A histidine, the only one in this binding site, sits on a strand whose backbone is open to pairing, with hydrophobic side chains nearby. The site belongs to a CBS domain-containing protein from Chloroflexota, and the binder is a 66-residue miniprotein. No binding measurements enter this account: every structure and every effect is a prediction.

Target sequence: MKLRDFLKIKSQTLITIGPKETVSAAIQKLVDNNIGALPVCNEEGTLLGIVSERDLLKECFQHCSAVGITKVQDVMTKHVAMGFPEDDLDYVVSVMKQKRIRHLPIVVDQKVKGIVSIRDIVDIQLEETKAQIRYIGLLPRRTGIEKRRLV

Starting binder: QPRRRGVEVVLEERDENGEPREVVYNYDPEFDMVARYDRPPNGKGREMQLIPVEDAPPEVRRAIAQ

Computed backbone of the complex, before any changes:
């Protein structure tokens, strides 16, 4: 499966944040959209960084009273691995494991097109496995054979 | 739409193995930083690094100053 195919399956609205927005605004976007990371972009969609739920949690722990004034640019990751739509998911997983990252922005011509997480990849691979089991279960059966569901 | 005074410079650089690659430097005047986009020749390991203007190559700094 290519990353472009993953983006179609997710059918997910891309949620981003600006570098001069506050940490509290970033937290609100993560909570409101139930997502774990935000690409940090300028007005043209050019990637400038990434900020994760984990990064923001650390910032809140250290400087809780300042989350309303601290800017995303001051806490974001500024050295960011990128995915390309033609990349295979297996390659993407290997890069994410090697670099110990949980989120990878998908970028074309410096513009963010999407974001993938390890959890998203696992969820899609699990659904593919469940679909294969259901297809096998549609074949003609003799009595006494019970379907098994993988979890 | 306001015209952007942004700058894009494409340079050829060598990696740690001496292999050539294209690197794109993108300057955003509103953010006042340079985004460096790495294009390895095999198409793998693409990265972006945000750097201060003073850390950009001389060609990029000259283009920004124009």

At the start, the binder's fourth strand runs alongside that histidine, H79. Binder residues R46, M48 and L50 make backbone hydrogen bonds with the target's M82, V80 and K78, respectively. This design is the current lead until a variant outperforms it.

## Round 1

R4Y and Q49N together have a neutral predicted effect, so the lead stands. Binder Q49 rests against target H79, and the shorter asparagine adds a hydrogen bond to it. However, the neighbouring binder E47 loses its hold on that histidine, so the changes may cancel. The new loop tyrosine only grazes target E44.

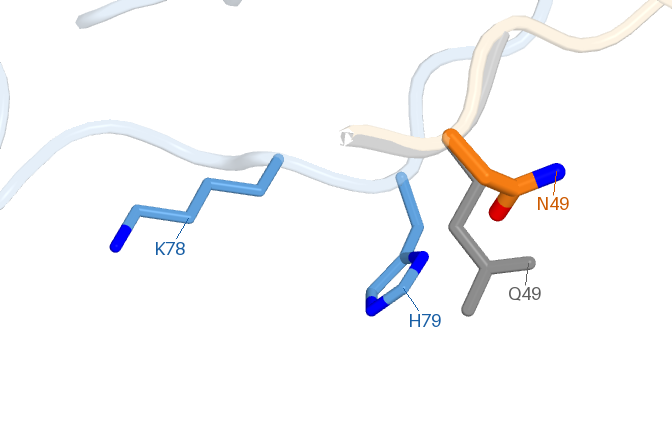
Q49N beside target K78 and H79, with the old side chain in gray, the new one in orange and target residues in blue. These views use one predicted model apiece and draw its polar contacts as dashes; the text counts only contacts that most of the models share.

## Round 2

For R4L, R46I and L50T, the predicted effect is negative. The variant cannot be placed reliably, so its contacts are unknown. In the lead, binder R46 lies against target F84 and forms a salt bridge with D87, while binder L50 leans on target K78. Isoleucine cannot make that bridge and threonine offers less nonpolar surface, but neither substitution is tested alone.

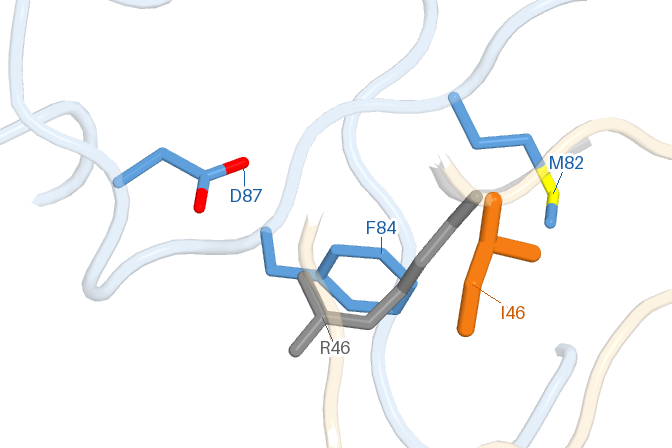
R46I with target M82, F84 and D87.

## Round 3

Combining V24N with Y37W leaves the prediction essentially unchanged. On the binder's third strand, tryptophan gives up the tyrosine's hydrogen bond to the backbone of target L47 but reaches V107. Both new residues hydrogen-bond to target Q110. Meanwhile, binder M48 loses its packing with target V80 and M82, which may offset the gains.

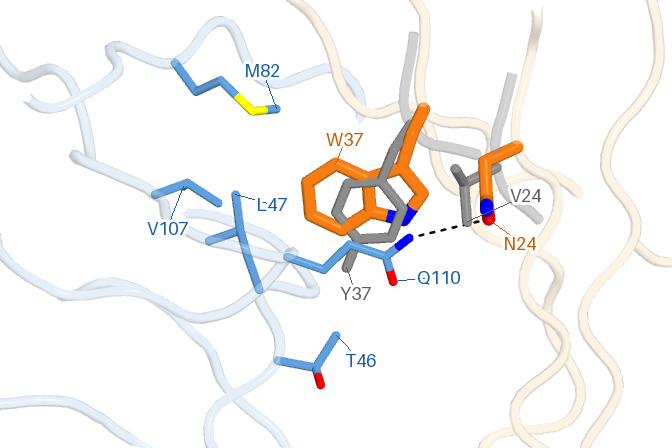
Y37W and V24N among target T46, L47, M82, V107 and Q110.

## Round 4

E47D alone has a negative predicted effect. Like the binder's glutamate, the aspartate touches and hydrogen-bonds to target H79 and forms a salt bridge with K99. The contacts therefore do not explain the loss, although a side chain one carbon shorter may reach these partners with poorer geometry.

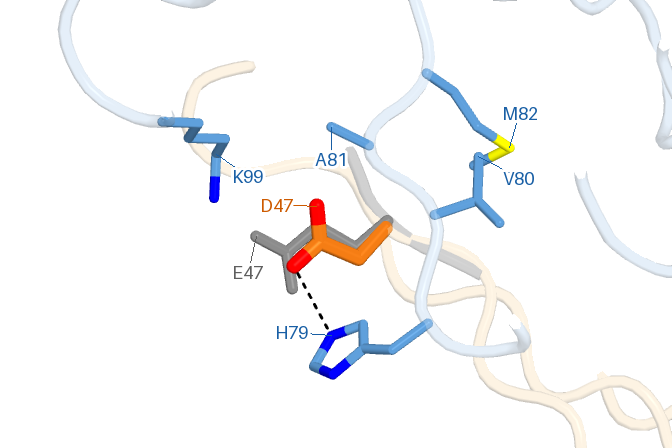
E47D near target H79, V80 and K99.

## Round 5

With M48A, the predicted effect is strongly negative, and no dependable binding mode emerges. Binder M48 nestles among target L47, L48, V80 and M82. Alanine could still form the backbone hydrogen bonds, so the likely loss is the methionine's close fit against this hydrophobic patch.

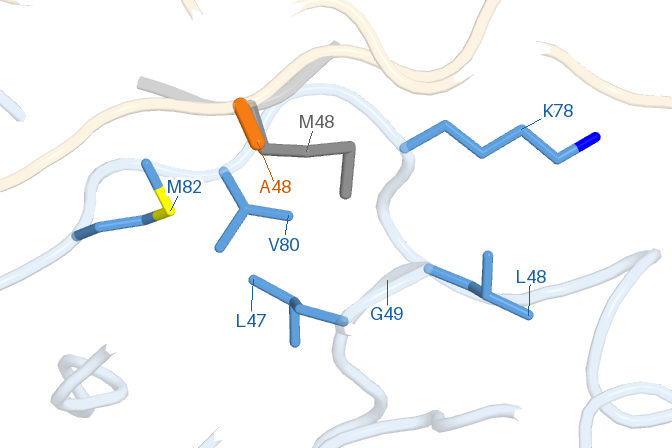
M48A laid onto the earlier design's pose, by target L47, L48, V80 and M82.

## Round 6

R4K and E30M give a negative predicted effect. Binder position 4 makes no lasting contact with either residue. In a binder loop, methionine keeps the backbone hydrogen bond from position 30 to target K20 and removes a negative charge close to target E43. Relieving that repulsion might be expected to help, so the contacts leave this result unexplained.

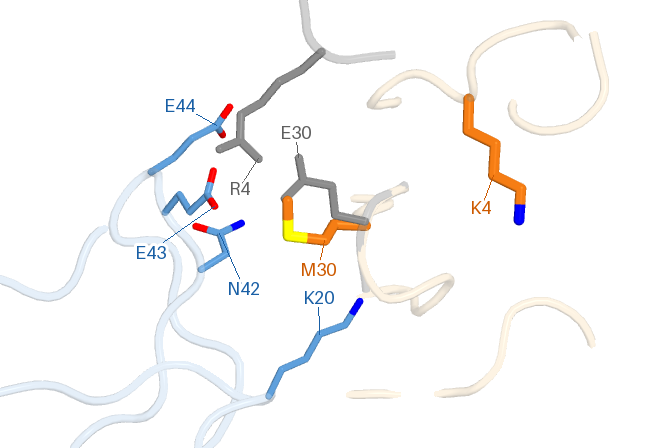
E30M and R4K with target K20, N42, E43 and E44.

## Round 7

Pairing G45A with E47D produces a negative predicted effect, and the binder's placement becomes uncertain. The backbone of binder G45, in the loop before the fourth strand, hydrogen-bonds to target Y91. Alanine may restrict that loop, but E47D is already unfavourable alone, so the glycine's contribution remains unclear.

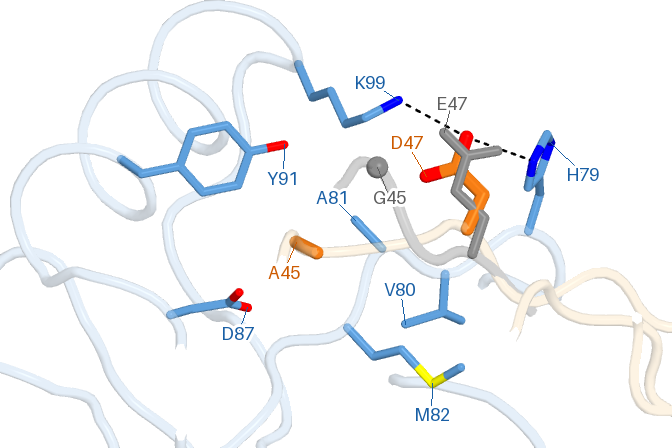
E47D and G45A near target H79, Y91 and K99.

## Round 8

The predicted effect of E47L with Q49M is negative. Both binder positions address target H79 in the lead, and the variant yields no trustworthy complex. Leucine cannot reproduce the glutamate's hydrogen bond to H79 or its salt bridge to K99, which is a plausible cause, though the methionine may contribute.

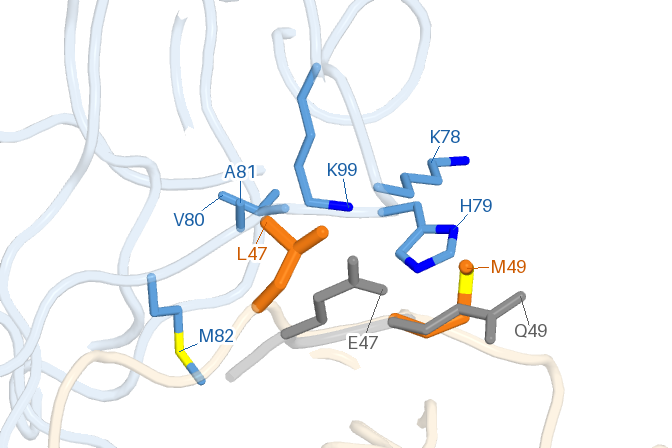
E47L and Q49M laid onto the earlier design's pose, near target K78, H79 and K99.

## Round 9

Y37W combined with M48A has a large negative predicted effect, with no reliable placement. Both binder positions normally contact target L47 and M82. The larger ring evidently fails to compensate for the missing methionine, and the outcome resembles that of M48A alone.

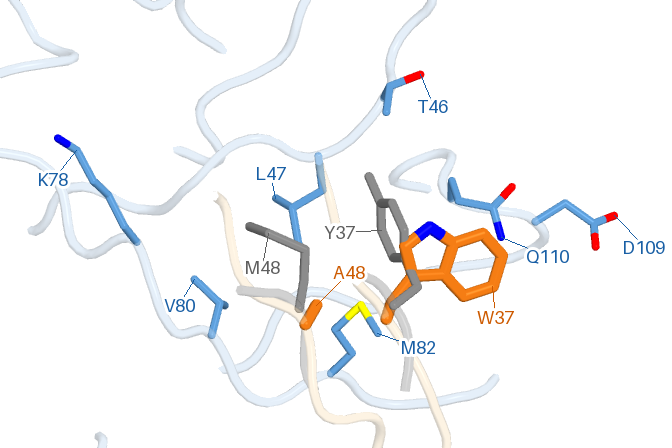
M48A and Y37W laid onto the earlier design's pose, by target L47, V80, M82 and Q110.

## Round 10

For Y37F, the predicted effect is positive, and this variant becomes the current lead. Removing the hydroxyl sacrifices the hydrogen bond to the backbone of target L47. The ring now sits against target T46 and L47 as well as M82 and Q110, and binder V24 settles against Q110. Snug nonpolar contact seems to be worth more here than that hydrogen bond.

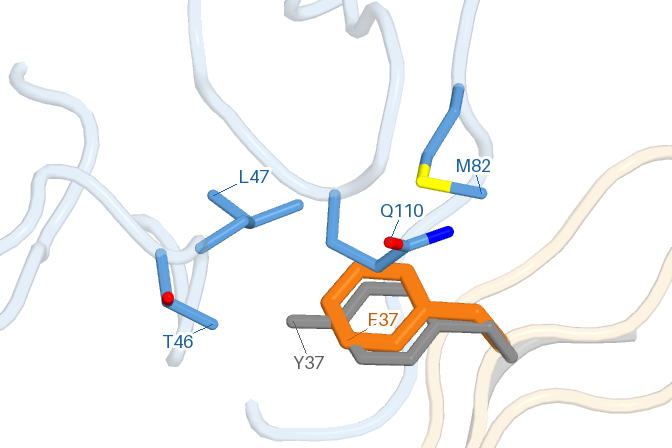
Y37F against target T46, L47, M82 and Q110.

## Round 11

E8R, D28T and F31I together have a strongly positive predicted effect, and all are carried forward. Arginine on the binder's first strand hydrogen-bonds to target Q110, which the glutamate only brushed. Threonine on the second strand keeps the hydrogen bond to target N42 and adds packing with N42 and L48. In the loop, isoleucine retains target P19 and Q73, exchanging L48 and M76 for K20. The credit cannot be divided among them.

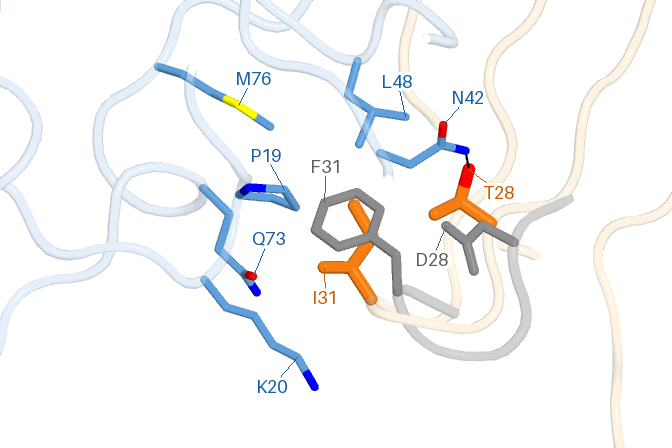
F31I and D28T with target P19, K20, N42, L48, Q73 and M76.

## Round 12

Introducing E30D, E47L and L50I makes the predicted effect sharply negative. The complex is too uncertain to yield new contacts. In the lead, binder E30 lies against target P19 and K20, E47 hydrogen-bonds to target H79, and L50 pairs with target K78. Losing the glutamate at 47 is again suspect, but the other substitutions could also matter.

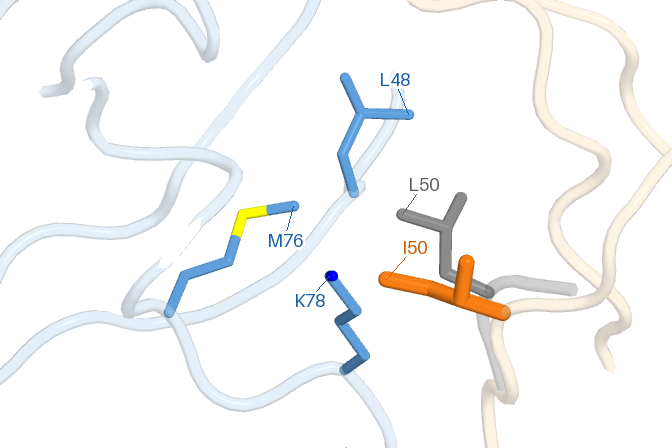
L50I laid onto the earlier design's pose, near target L48, M76 and K78.

## Round 13

I31Y, K44F and R46I carry a large negative predicted effect. The binder's new tyrosine gains target N42 and L48 but leaves Q73, while binder E30 loses its backbone hydrogen bond to target K20. Phenylalanine at 44 touches target Q98 in place of Y91. Isoleucine at 46 preserves the strand pairing but loses the arginine's salt bridge, which in this lead is with target E86. Any of these changes could contribute.

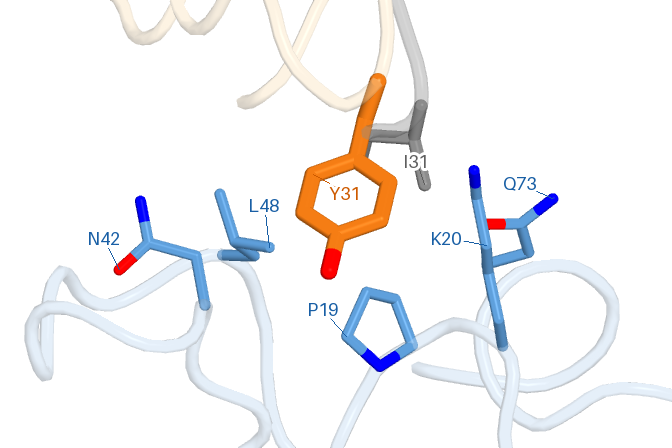
I31Y among target P19, K20, N42, L48 and Q73.

## Round 14

With V24Y, R39K and M48W, the predicted effect is strongly negative, and no convincing complex forms. In the lead, binder V24 rests on target Q110 and R39 only skims it. A rigid tryptophan may fit poorly where the flexible M48 lies among the target's hydrophobic residues, although tyrosine at 24 could also crowd the interface.

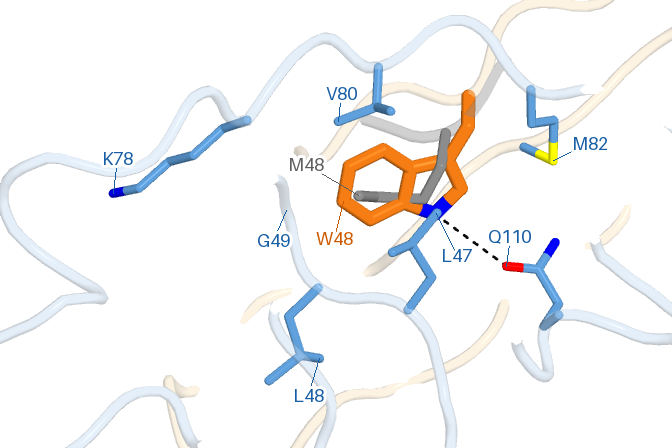
M48W beside target L47, L48, V80 and M82.

## Round 15

R3K and D38F yield a positive predicted effect, and both join the current lead. Binder position 3 has no persistent target contact before or after. On the third strand, position 38 goes from grazing target M82 to grazing H79. Such faint contacts do not account for the gain.

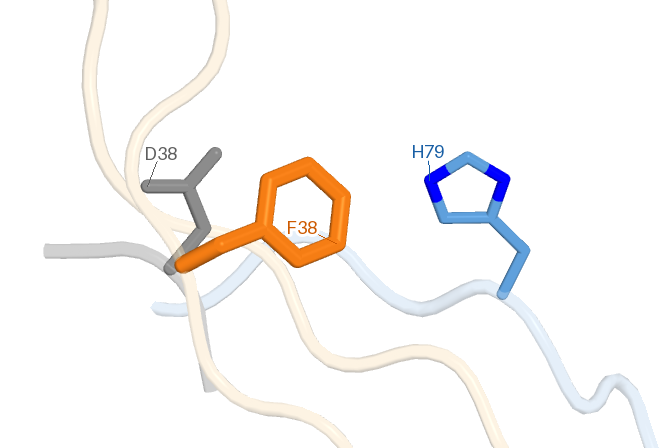
D38F near target H79.

## Round 16

T28S is neutral in its predicted effect, so the lead keeps threonine. The binder's serine preserves the hydrogen bond to target N42 but loses the packing with N42 and L48. This suggests that threonine's methyl group adds little.

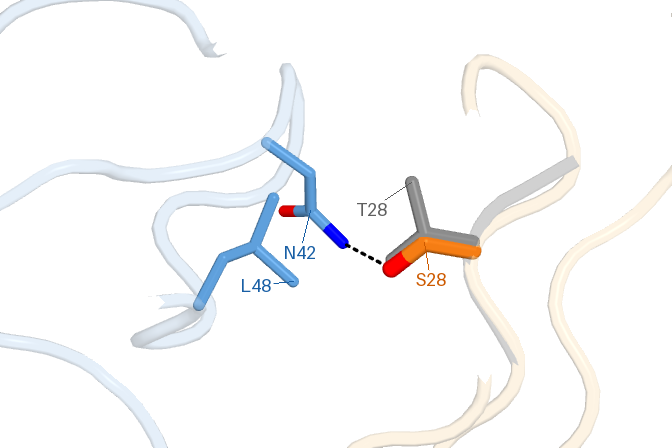
T28S with target N42 and L48.

## Round 17

The predicted effect of V24L is negative. Leucine still touches target Q110, but the binder loses hydrogen bonds from R8 to Q110 and from T28 to target N42, along with the contact between N26 and target T46. The larger side chain may nudge this part of the binder's sheet out of position.

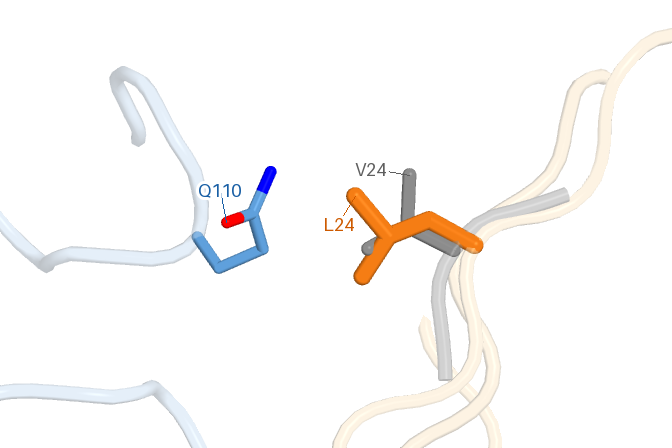
V24L beside target Q110.

## Round 18

E30I with M48S has a heavily negative predicted effect, leaving the binding mode unresolved. Small, polar serine is a poor match for the target patch around L47, L48, V80 and M82 that binder M48 covers. That reading agrees with M48A, though replacing binder E30 beside target K20 may add to the loss.

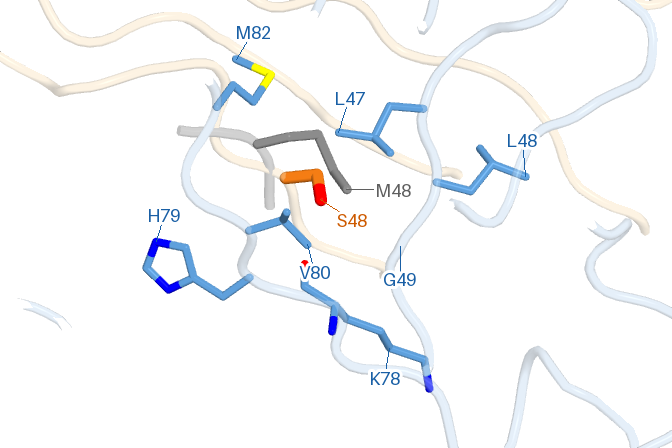
M48S laid onto the earlier design's pose, by target L47, L48, V80 and M82.

## Round 19

For R8Q, A35L and E47W, the predicted effect is strongly negative. Glutamine loses the arginine's hydrogen bond to target Q110, while leucine on the third strand makes firmer contact with target L48. Tryptophan spreads across target H79, V80, A81 and K99 but forfeits the glutamate's hydrogen bond and salt bridge. Binder T28 also loses its hydrogen bond to target N42. The added nonpolar contact apparently cannot repay these polar losses.

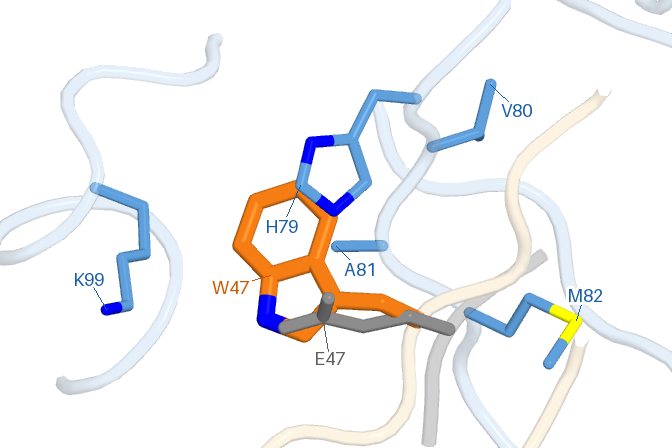
E47W with target H79, V80, A81 and K99.

## What this target wants

The best design overall comes from round 15 and carries R3K, E8R, D28T, F31I, Y37F and D38F. It is predicted to be far better than the start, with a confidently modelled interface.

Final binder: QPKRRGVRVVLEERDENGEPREVVYNYTPEIDMVARFFRPPNGKGREMQLIPVEDAPPEVRRAIAQ

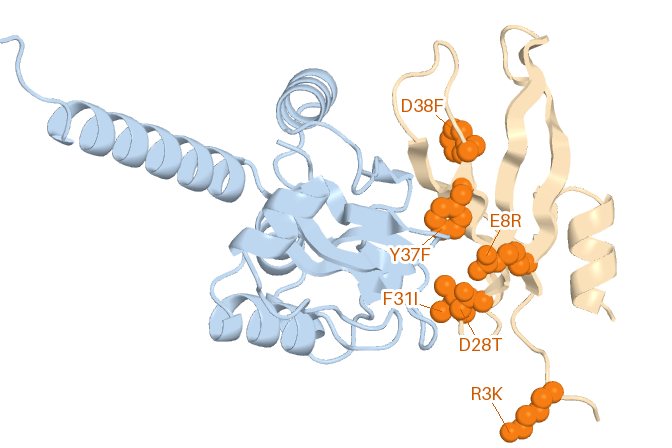
The final complex, with the target in pale blue, the binder in pale orange and side chains that differ from the start as orange spheres.

The predictions favour a binder strand paired with target K78, V80 and M82 through positions 46, 48 and 50. On that strand, they favour methionine at 48 to cover the hydrophobic patch and glutamate at 47 to reach target H79 and K99. Every variant that replaces either fares worse, although only M48A and E47D are tested alone. Binder G45, R46 and L50 are sensible to retain, on weaker evidence from combined substitutions.

Beside this core, the predictions favour phenylalanine at binder position 37 against target T46, L47 and M82, a compact residue at 24 near Q110, and a small hydroxyl side chain at 28 for N42. Binder R8 and I31 are supported as part of a group, and K3 and F38 as an unexplained pair.

The changes to avoid, by these predictions, are shrinking binder M48 or making it bulky, shortening E47 or removing its charge, enlarging V24 to leucine, and swapping E30 for methionine merely to escape the nearby target E43.